# Designing a minibinder for a CYTH domain-containing protein

The target is a CYTH domain-containing protein from Caulobacteraceae.

Target sequence: MAASSHREIERKFLVRHDGWRAQVVGEPVVMRAGYVSRRKEASIRVRFEGEAAILTLKGQAIDPEGRERPEFNIPIPADQGAAILESGMVDGGVIRKTRYRVQVGESLFEVDEFEHPRAGLVLAEIELPSADADFERPDWLGEEVTADGRYSNAMIAGEA

Starting binder sequence: MAEEEDEDEEERDEDEEFRRREINRAVIEILIDLLMRIIAENKDDDEDGPEDLVILRRALIALMEKFAKKQ

Predicted complex (target, then binder):
Amino acid sequence: MAASSHREIERKFLVRHDGWRAQVVGEPVVMRAGYVSRRKEASIRVRFEGEAAILTLKGQAIDPEGRERPEFNIPIPADQGAAILESGMVDGGVIRKTRYRVQVGESLFEVDEFEHPRAGLVLAEIELPSADADFERPDWLGEEVTADGRYSNAMIAGEA
Amino acid sequence: MAEEEDEDEEERDEDEEFRRREINRAVIEILIDLLMRIIAENKDDDEDGPEDLVILRRALIALMEKFAKKQ
Repeated sequence: MAASSHREIERKFLVRHDGWRAQVVGEPVVMRAGYVSRRKEASIRVRFEGEAAILTLKGQAIDPEGRERPEFNIPIPADQGAAILESGMVDGGVIRKTRYRVQVGESLFEVDEFEHPRAGLVLAEIELPSADADFERPDWLGEEVTADGRYSNAMIAGEA
Repeated sequence: MAEEEDEDEEERDEDEEFRRREINRAVIEILIDLLMRIIAENKDDDEDGPEDLVILRRALIALMEKFAKKQ
């Protein structure tokens, strides 16, 4: 098993305009996510990706630029996911957003369009094989906010 | 008459709080069981570093602290 199998390496960007919509591939996925813990060193999230429930644990970034974090993703029964999200254990609110896969050359972006909270917010993310990997930079790609905690899902959930 | 109605409202509030605590306890038990399963399944992974075990332990501590604050 690879050393980085439980490590997420990604970069996050604001979006300048809606040109990304022309490059969408596949079906969008509606997501609902709630946090049992929003602590930076150990966040605990339940997220529905369509009808599938996933428990996610994330640790603190191991690099100064916030690109790489330990992460575990565990599929869980949907009824357990729903019970957790409807419980008093959720810290903050439940995020609702739609994730689009956007193909730009050989680069695959995940573009999230938020419904709640932060209705209208659009963030682009790209998962990378290494922190310094090259990728295509379309003209709709705006300012990088990877290290900006205001755009973390945990912080956004607290705004609900 | 009015005191009896006040006691009924107070009893409903206590019953609602008790049910909420029991639901939260059930959710905590689900989460702890899932986390313990992850720990057991990852003990044999030679490529997992100490940081992976630390994140799992910290998640358990966060759950226990959240549960304790509700007591």

All structures and binding effects described here are predicted by computer, not measured in a laboratory.

1. The binder replacements L31→S/R58→A/L63→H score below the starting design, which remains the current lead. They remove a leucine from each of the binder's two helices and a positive charge from the second. Neither design settles into a reliable position on the target, so contacts cannot explain the difference.

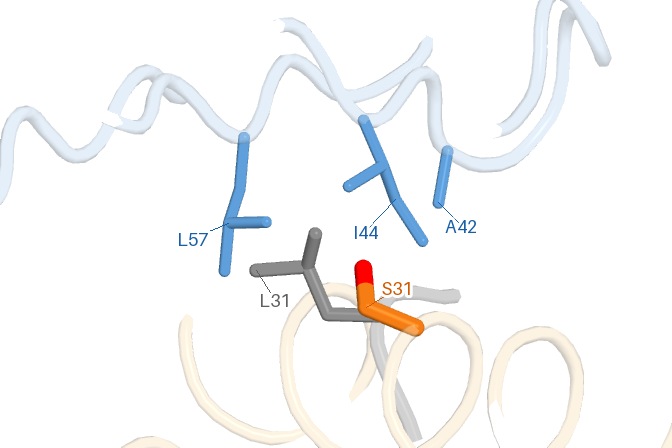
L31→S near target A42, I44 and L57, with the old binder overlaid on the new pose; close-ups show old side chains in gray, new ones in orange and target residues in blue. The close-ups each come from a single predicted structure, whose polar contacts are dashed; the text goes by what most predictions agree on, which may be fewer bonds.

2. I55→L, in the second helix, is a large predicted gain and becomes the current lead. The binder now has a well-defined placement, with its L55 nestled against target A42, L57, K58, G59, P70 and F72. Leucine is the same size as isoleucine but branches farther from the backbone, which may suit both the helix and this largely nonpolar patch.

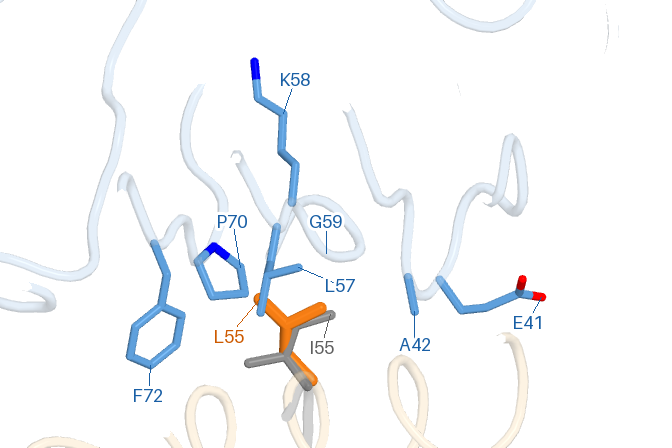
I55→L with target E41, A42, L57, K58, G59, P70 and F72.

3. A2→G/K43→E/G49→D is predicted to be harmful. Binder positions 2 and 43 make no lasting contact before or after. D49, in the connecting loop, gains a salt bridge to target R7, while binder R58 loses its hydrogen bond to target Q60. A new charge pair does not guarantee a better design.

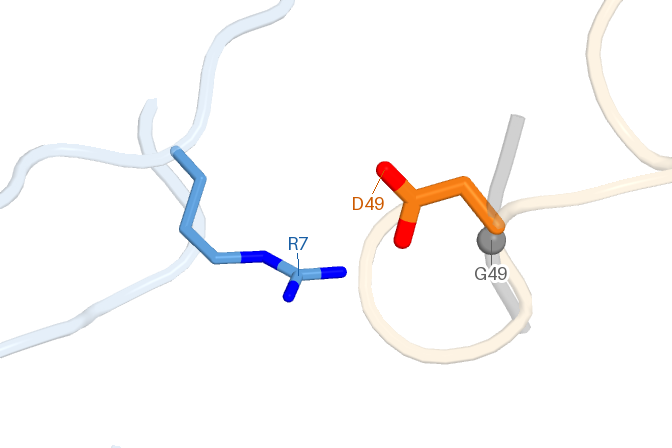
G49→D with target R7.

4. R37→H, in the first helix, scores far below the current lead. Binder R37 has no steady partner on the target, yet with histidine the whole placement becomes uncertain. The contacts do not explain this, though arginine may help stabilize the binder's own helix.

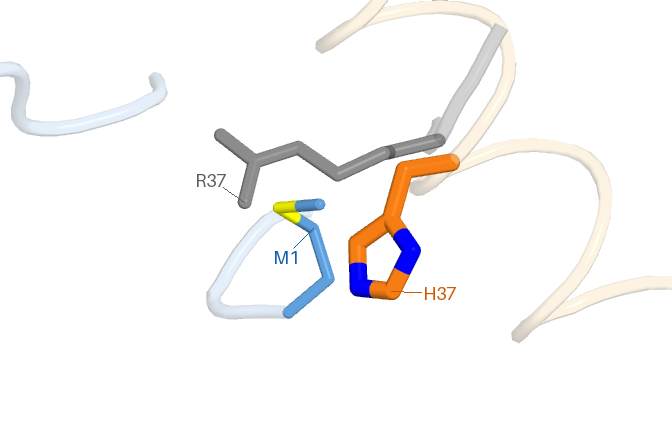
R37→H near target M1, with the candidate overlaid on the earlier pose.

5. N24→S is inferior by the score. Binder N24, in the first helix, rests against target G88 and hydrogen-bonds to its backbone, whereas serine only grazes target G88 and M89. Serine is probably too short to keep that bond, and a new contact between binder K70 and target M89 does not make up the loss.

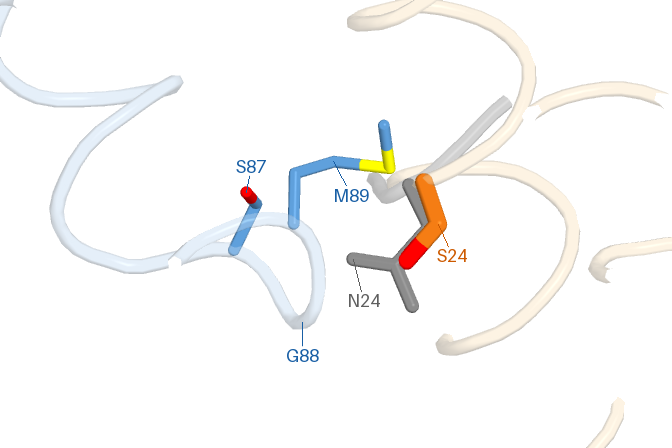
N24→S with target S87, G88 and M89.

6. K43→E alone is predicted to be harmless, and the current lead stays. Neither lysine nor glutamate engages the target from this first-helix position. The loss in candidate 3 therefore probably involves A2→G, G49→D or the combination.

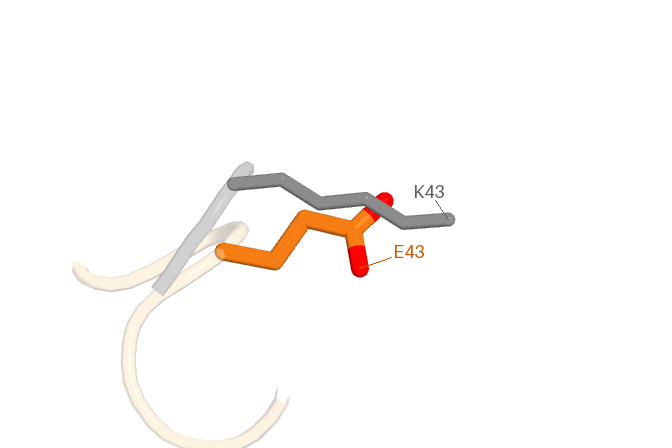
K43→E, with no target residue close enough to draw.

7. N42→D brings a predicted loss. Both side chains lie against target F72 from the binder's first helix, so the contact itself is unchanged. Aspartate has nearly the shape of asparagine, but its negative charge may be less welcome beside an aromatic ring.

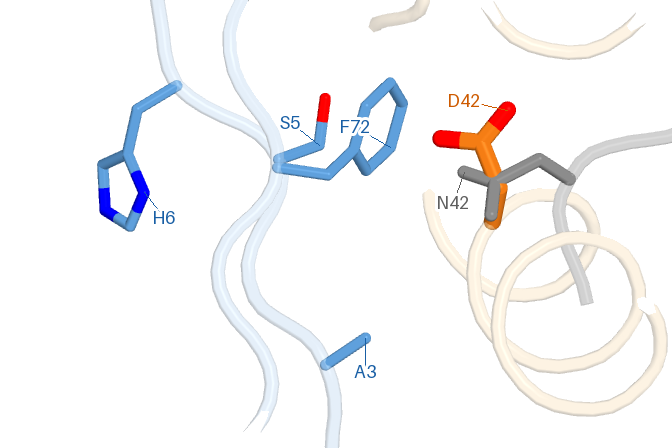
N42→D with target A3, S5, H6 and F72.

8. E41→D scores about level with the current lead and is not kept. It shortens an acidic side chain in the binder's first helix, and neither version holds a contact with the target.

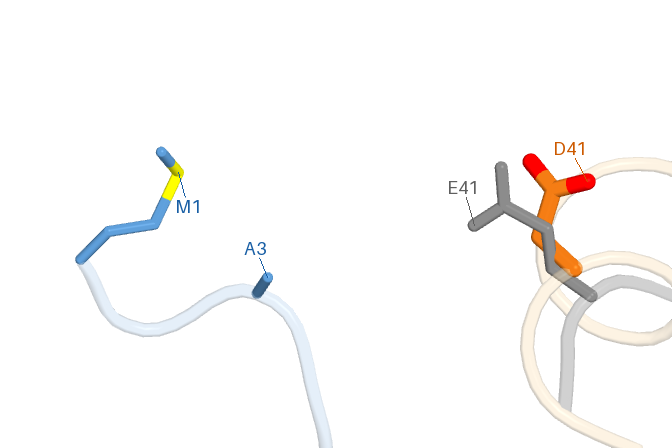
E41→D near target M1 and A3.

9. I23→F/I30→L/E41→Q, all in the first helix, is a large predicted loss. In the current lead, binder I23 brushes target S87, binder I30 leans on target Q80, and binder E41 has no steady partner. The candidate has no dependable placement. The bulkier ring or the reshaped side chain at 30 could disturb the fit, but no replacement is isolated.

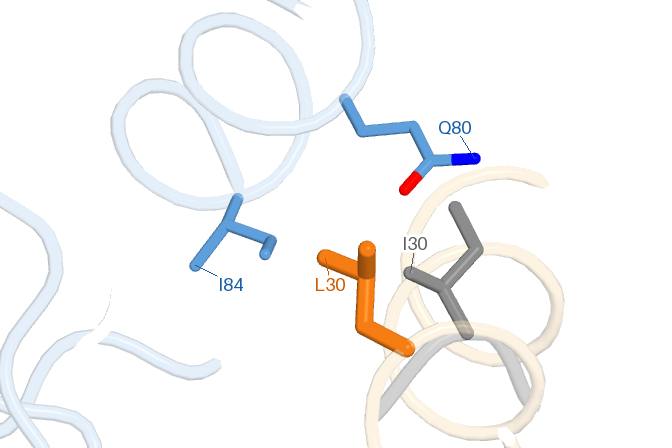
I30→L near target Q80 and I84, with the candidate overlaid on the earlier pose.

10. E65→H is predicted to be harmful. Binder E65, in the second helix, forms a salt bridge with target R39, and histidine keeps only a hydrogen bond to it. Binder K70 picks up a contact with target M89, but losing the negative charge opposite the arginine appears to matter more.

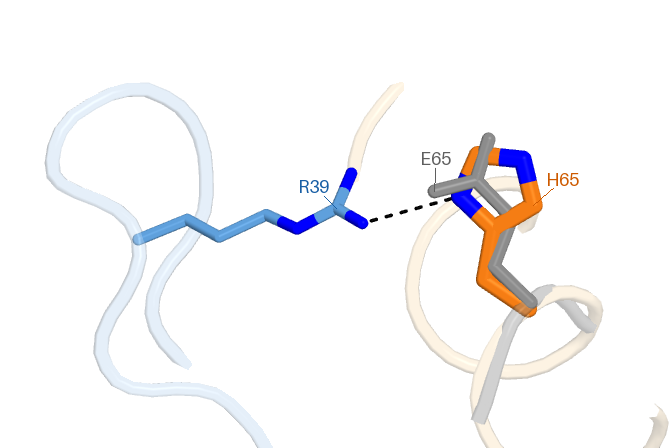
E65→H with target R39.

11. D8→K/L34→I/I38→V is superior by the score and becomes the current lead. Along the binder's first helix, position 8 stays out of contact, position 34 keeps target L55 while trading target I76 for I74, and position 38 keeps target F72 and I74. Binder L31 now meets target L55 and binder K70 meets target M89, though binder R58 loses its hydrogen bond to target Q60. The helix may sit more snugly on these hydrophobic strand residues, but the credit belongs to the set.

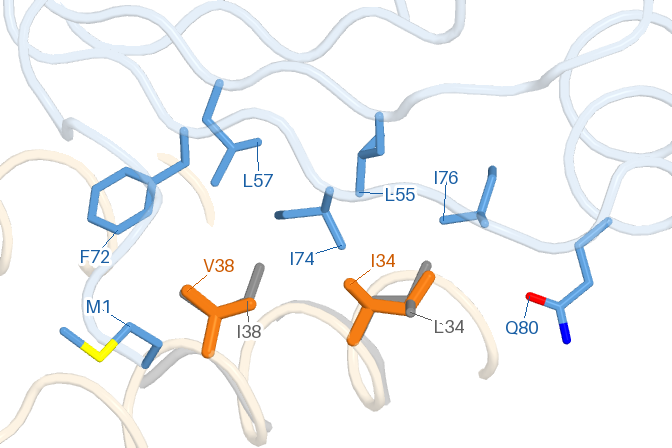
L34→I/I38→V with target L55, L57, F72, I74, I76 and Q80.

12. L35→V/A62→I/K70→Y is predicted to be helpful and is carried forward as the current lead. In the first helix, V35 only skims target L57, which leucine contacted fully. In the second, I62 reaches target S37, R39 and A42, where alanine met only R39. Binder Y70 keeps the contact with target M89 but lacks lysine's hydrogen bond to the target G88 backbone. Binder N42, D52 and K66 also give up, respectively, packing on target F72, packing on target H6 and a bond to the target M89 backbone. Fuller packing at 62 may outweigh these losses, though it is not tested alone.

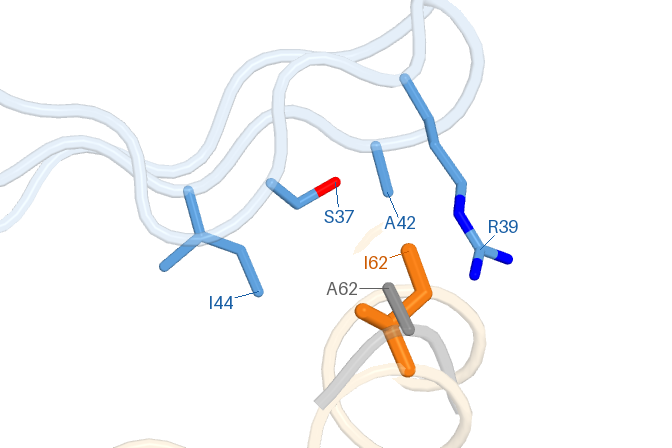
A62→I with target S37, R39, A42 and I44.

13. V54→K leaves the score essentially unchanged, and the current lead stands. Although it neighbors binder L55, this position holds no target contact with either side chain, which probably explains why it accepts a charge.

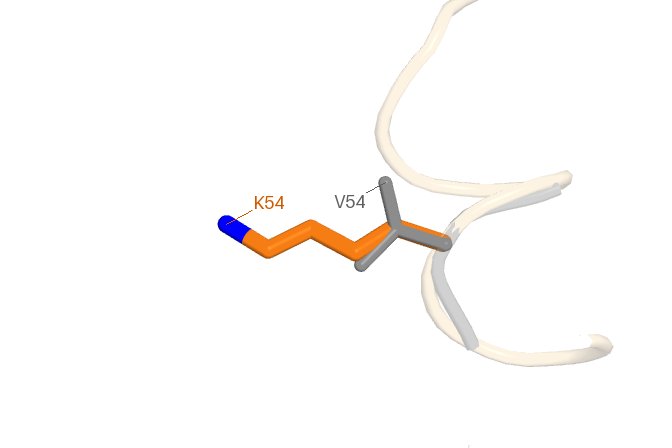
V54→K, with no target residue close enough to draw.

14. D6→T/E51→H/R58→A is predicted to be harmless but is not adopted. Binder position 6 stays off the interface. In the second helix, H51 keeps target I62 but loses target P70, while A58 touches target E41 as arginine did. Binder N42 regains target F72, and binder D52 loses its salt bridge to target R7. These contacts are either minor or offset one another.

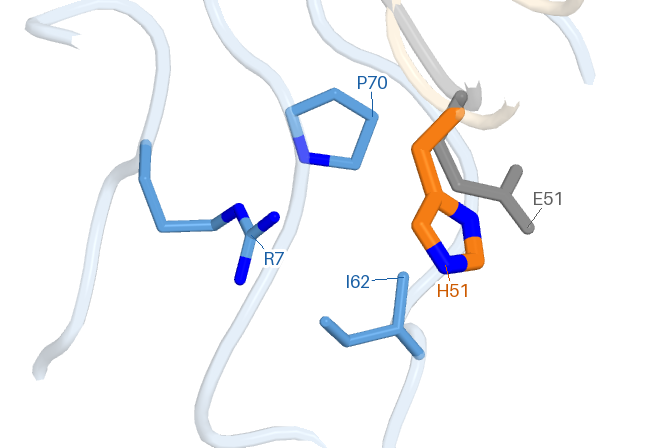
E51→H with target R7, I62 and P70.

15. D6→T by itself scores about the same as the current lead, which is retained. Neither side chain engages the target from this early part of the first helix. Binder N24 gains some packing against target G88, to no evident benefit.

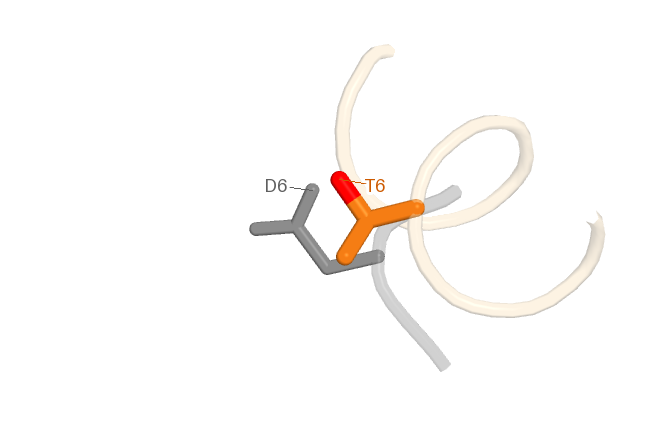
D6→T, with no target residue close enough to draw.

16. N24→S/A59→R/L63→V is far inferior by the score. In the current lead, binder N24 bonds to the target G88 backbone, binder A59 fits against target I44 and L57, and binder L63 also covers I44. The candidate cannot be placed with confidence. N24→S is already unfavorable alone, and a long, charged arginine plausibly crowds the hydrophobic spot that alanine occupies.

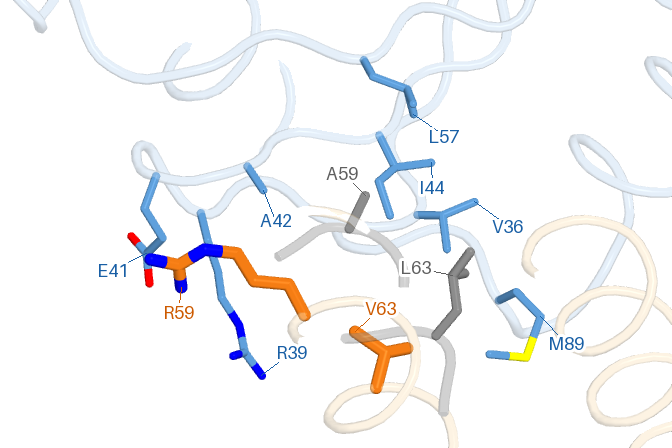
A59→R/L63→V near target V36, R39, A42, I44 and L57, with the candidate overlaid on the earlier pose.

17. I34→M/I62→M/L63→I scores far below the current lead. Binder M34 keeps target L55 but leaves I74 for I76, Q80 and I84. Binder M62 keeps target R39 and A42 but loses S37, binder I63 still meets target I44, and binder L31 loses target L55. Every side chain remains hydrophobic, so shape is the likely problem, although the individual effects cannot be separated.

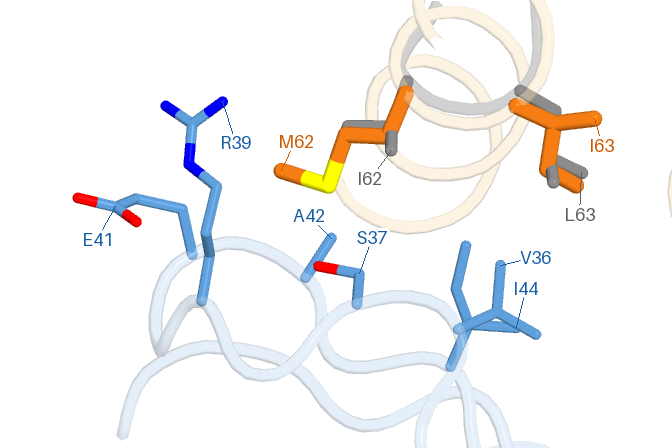
I62→M/L63→I with target V36, S37, R39, A42 and I44.

18. N42→A/I62→G/L63→M is predicted to be very harmful. Beforehand, binder N42 grazes target F72, binder I62 covers target S37, R39 and A42, and binder L63 meets target I44. Afterwards no reliable binding arrangement emerges. Glycine is a reasonable suspect, since it removes a packing side chain and tends to weaken helices, but the other replacements may contribute.

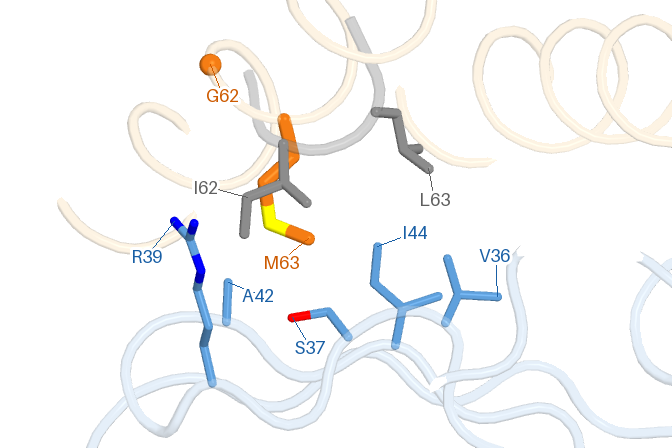
I62→G/L63→M with target V36, S37, R39, A42 and I44.

19. I28→V/I30→V/K66→M scores on a par with the current lead and does not displace it. Binder V28 still meets target M89, V30 only just reaches target Q80, and binder V27 loses target S87. Binder M66 keeps lysine's packing against target V36 and M89 without its hydrogen bond to the V36 backbone, suggesting that the nonpolar stem does much of the work here.

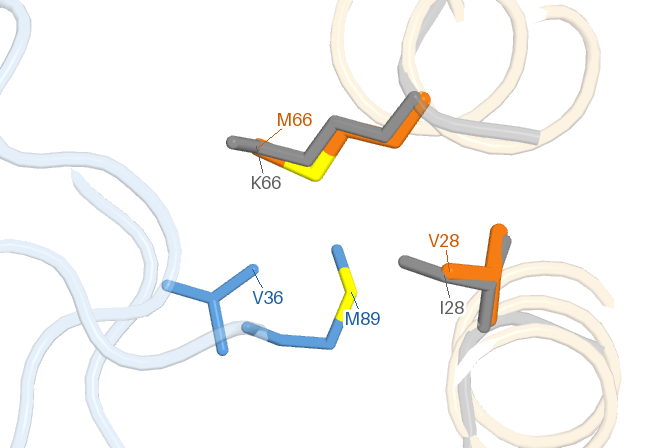
I28→V/K66→M with target V36 and M89.

The best design overall is candidate 12, which carries D8→K/L34→I/L35→V/I38→V/I55→L/A62→I/K70→Y. It scores far above the start and has a confidently predicted interface.

Final binder sequence: MAEEEDEKEEERDEDEEFRRREINRAVIEILIDIVMRVIAENKDDDEDGPEDLVLLRRALIILMEKFAKYQ

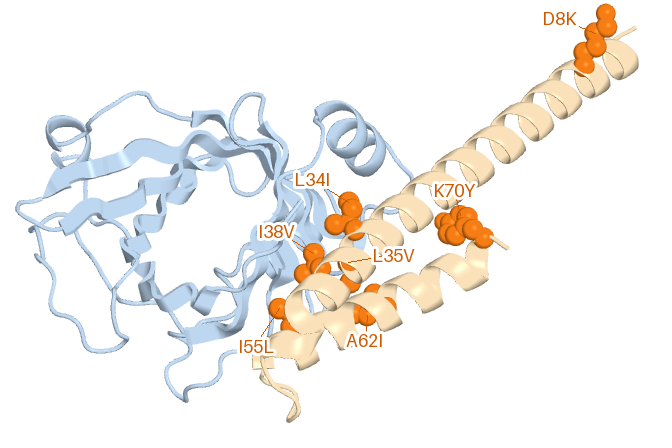
The final complex, with the target in pale blue, the binder in pale orange and side chains that differ from the start as orange spheres.

For this target, the predictions favor well-fitted hydrophobic side chains on both binder helices. The clearest preference is leucine over isoleucine at binder position 55, against target A42, L57, P70 and F72. Farther along that helix, the best design has a small A59 against target I44 and L57, L63 on target I44, and I62 across target S37, R39 and A42. On the first helix, binder L31, I34 and V38 cover a strip formed by target V36, L55, F72, I74 and I84. Binder V27, I28, K66 and Y70 gather around target M89. The support for these residues beyond L55 comes from contacts and grouped replacements.

Among polar residues, the predictions favor asparagine at binder position 24 for the target G88 backbone and glutamate at 65 for target R39. They also favor keeping binder R37, for reasons the contacts leave open. Binder positions 6, 41, 43 and 54 tolerate the single replacements tried.

The predictions disfavor serine at binder position 24, histidine at 37 or 65, and aspartate at 42 beside target F72. Arginine at 59, methionine at 34, methionine or glycine at 62, and any replacement of L63 also warrant caution, although each appears only within a losing combination.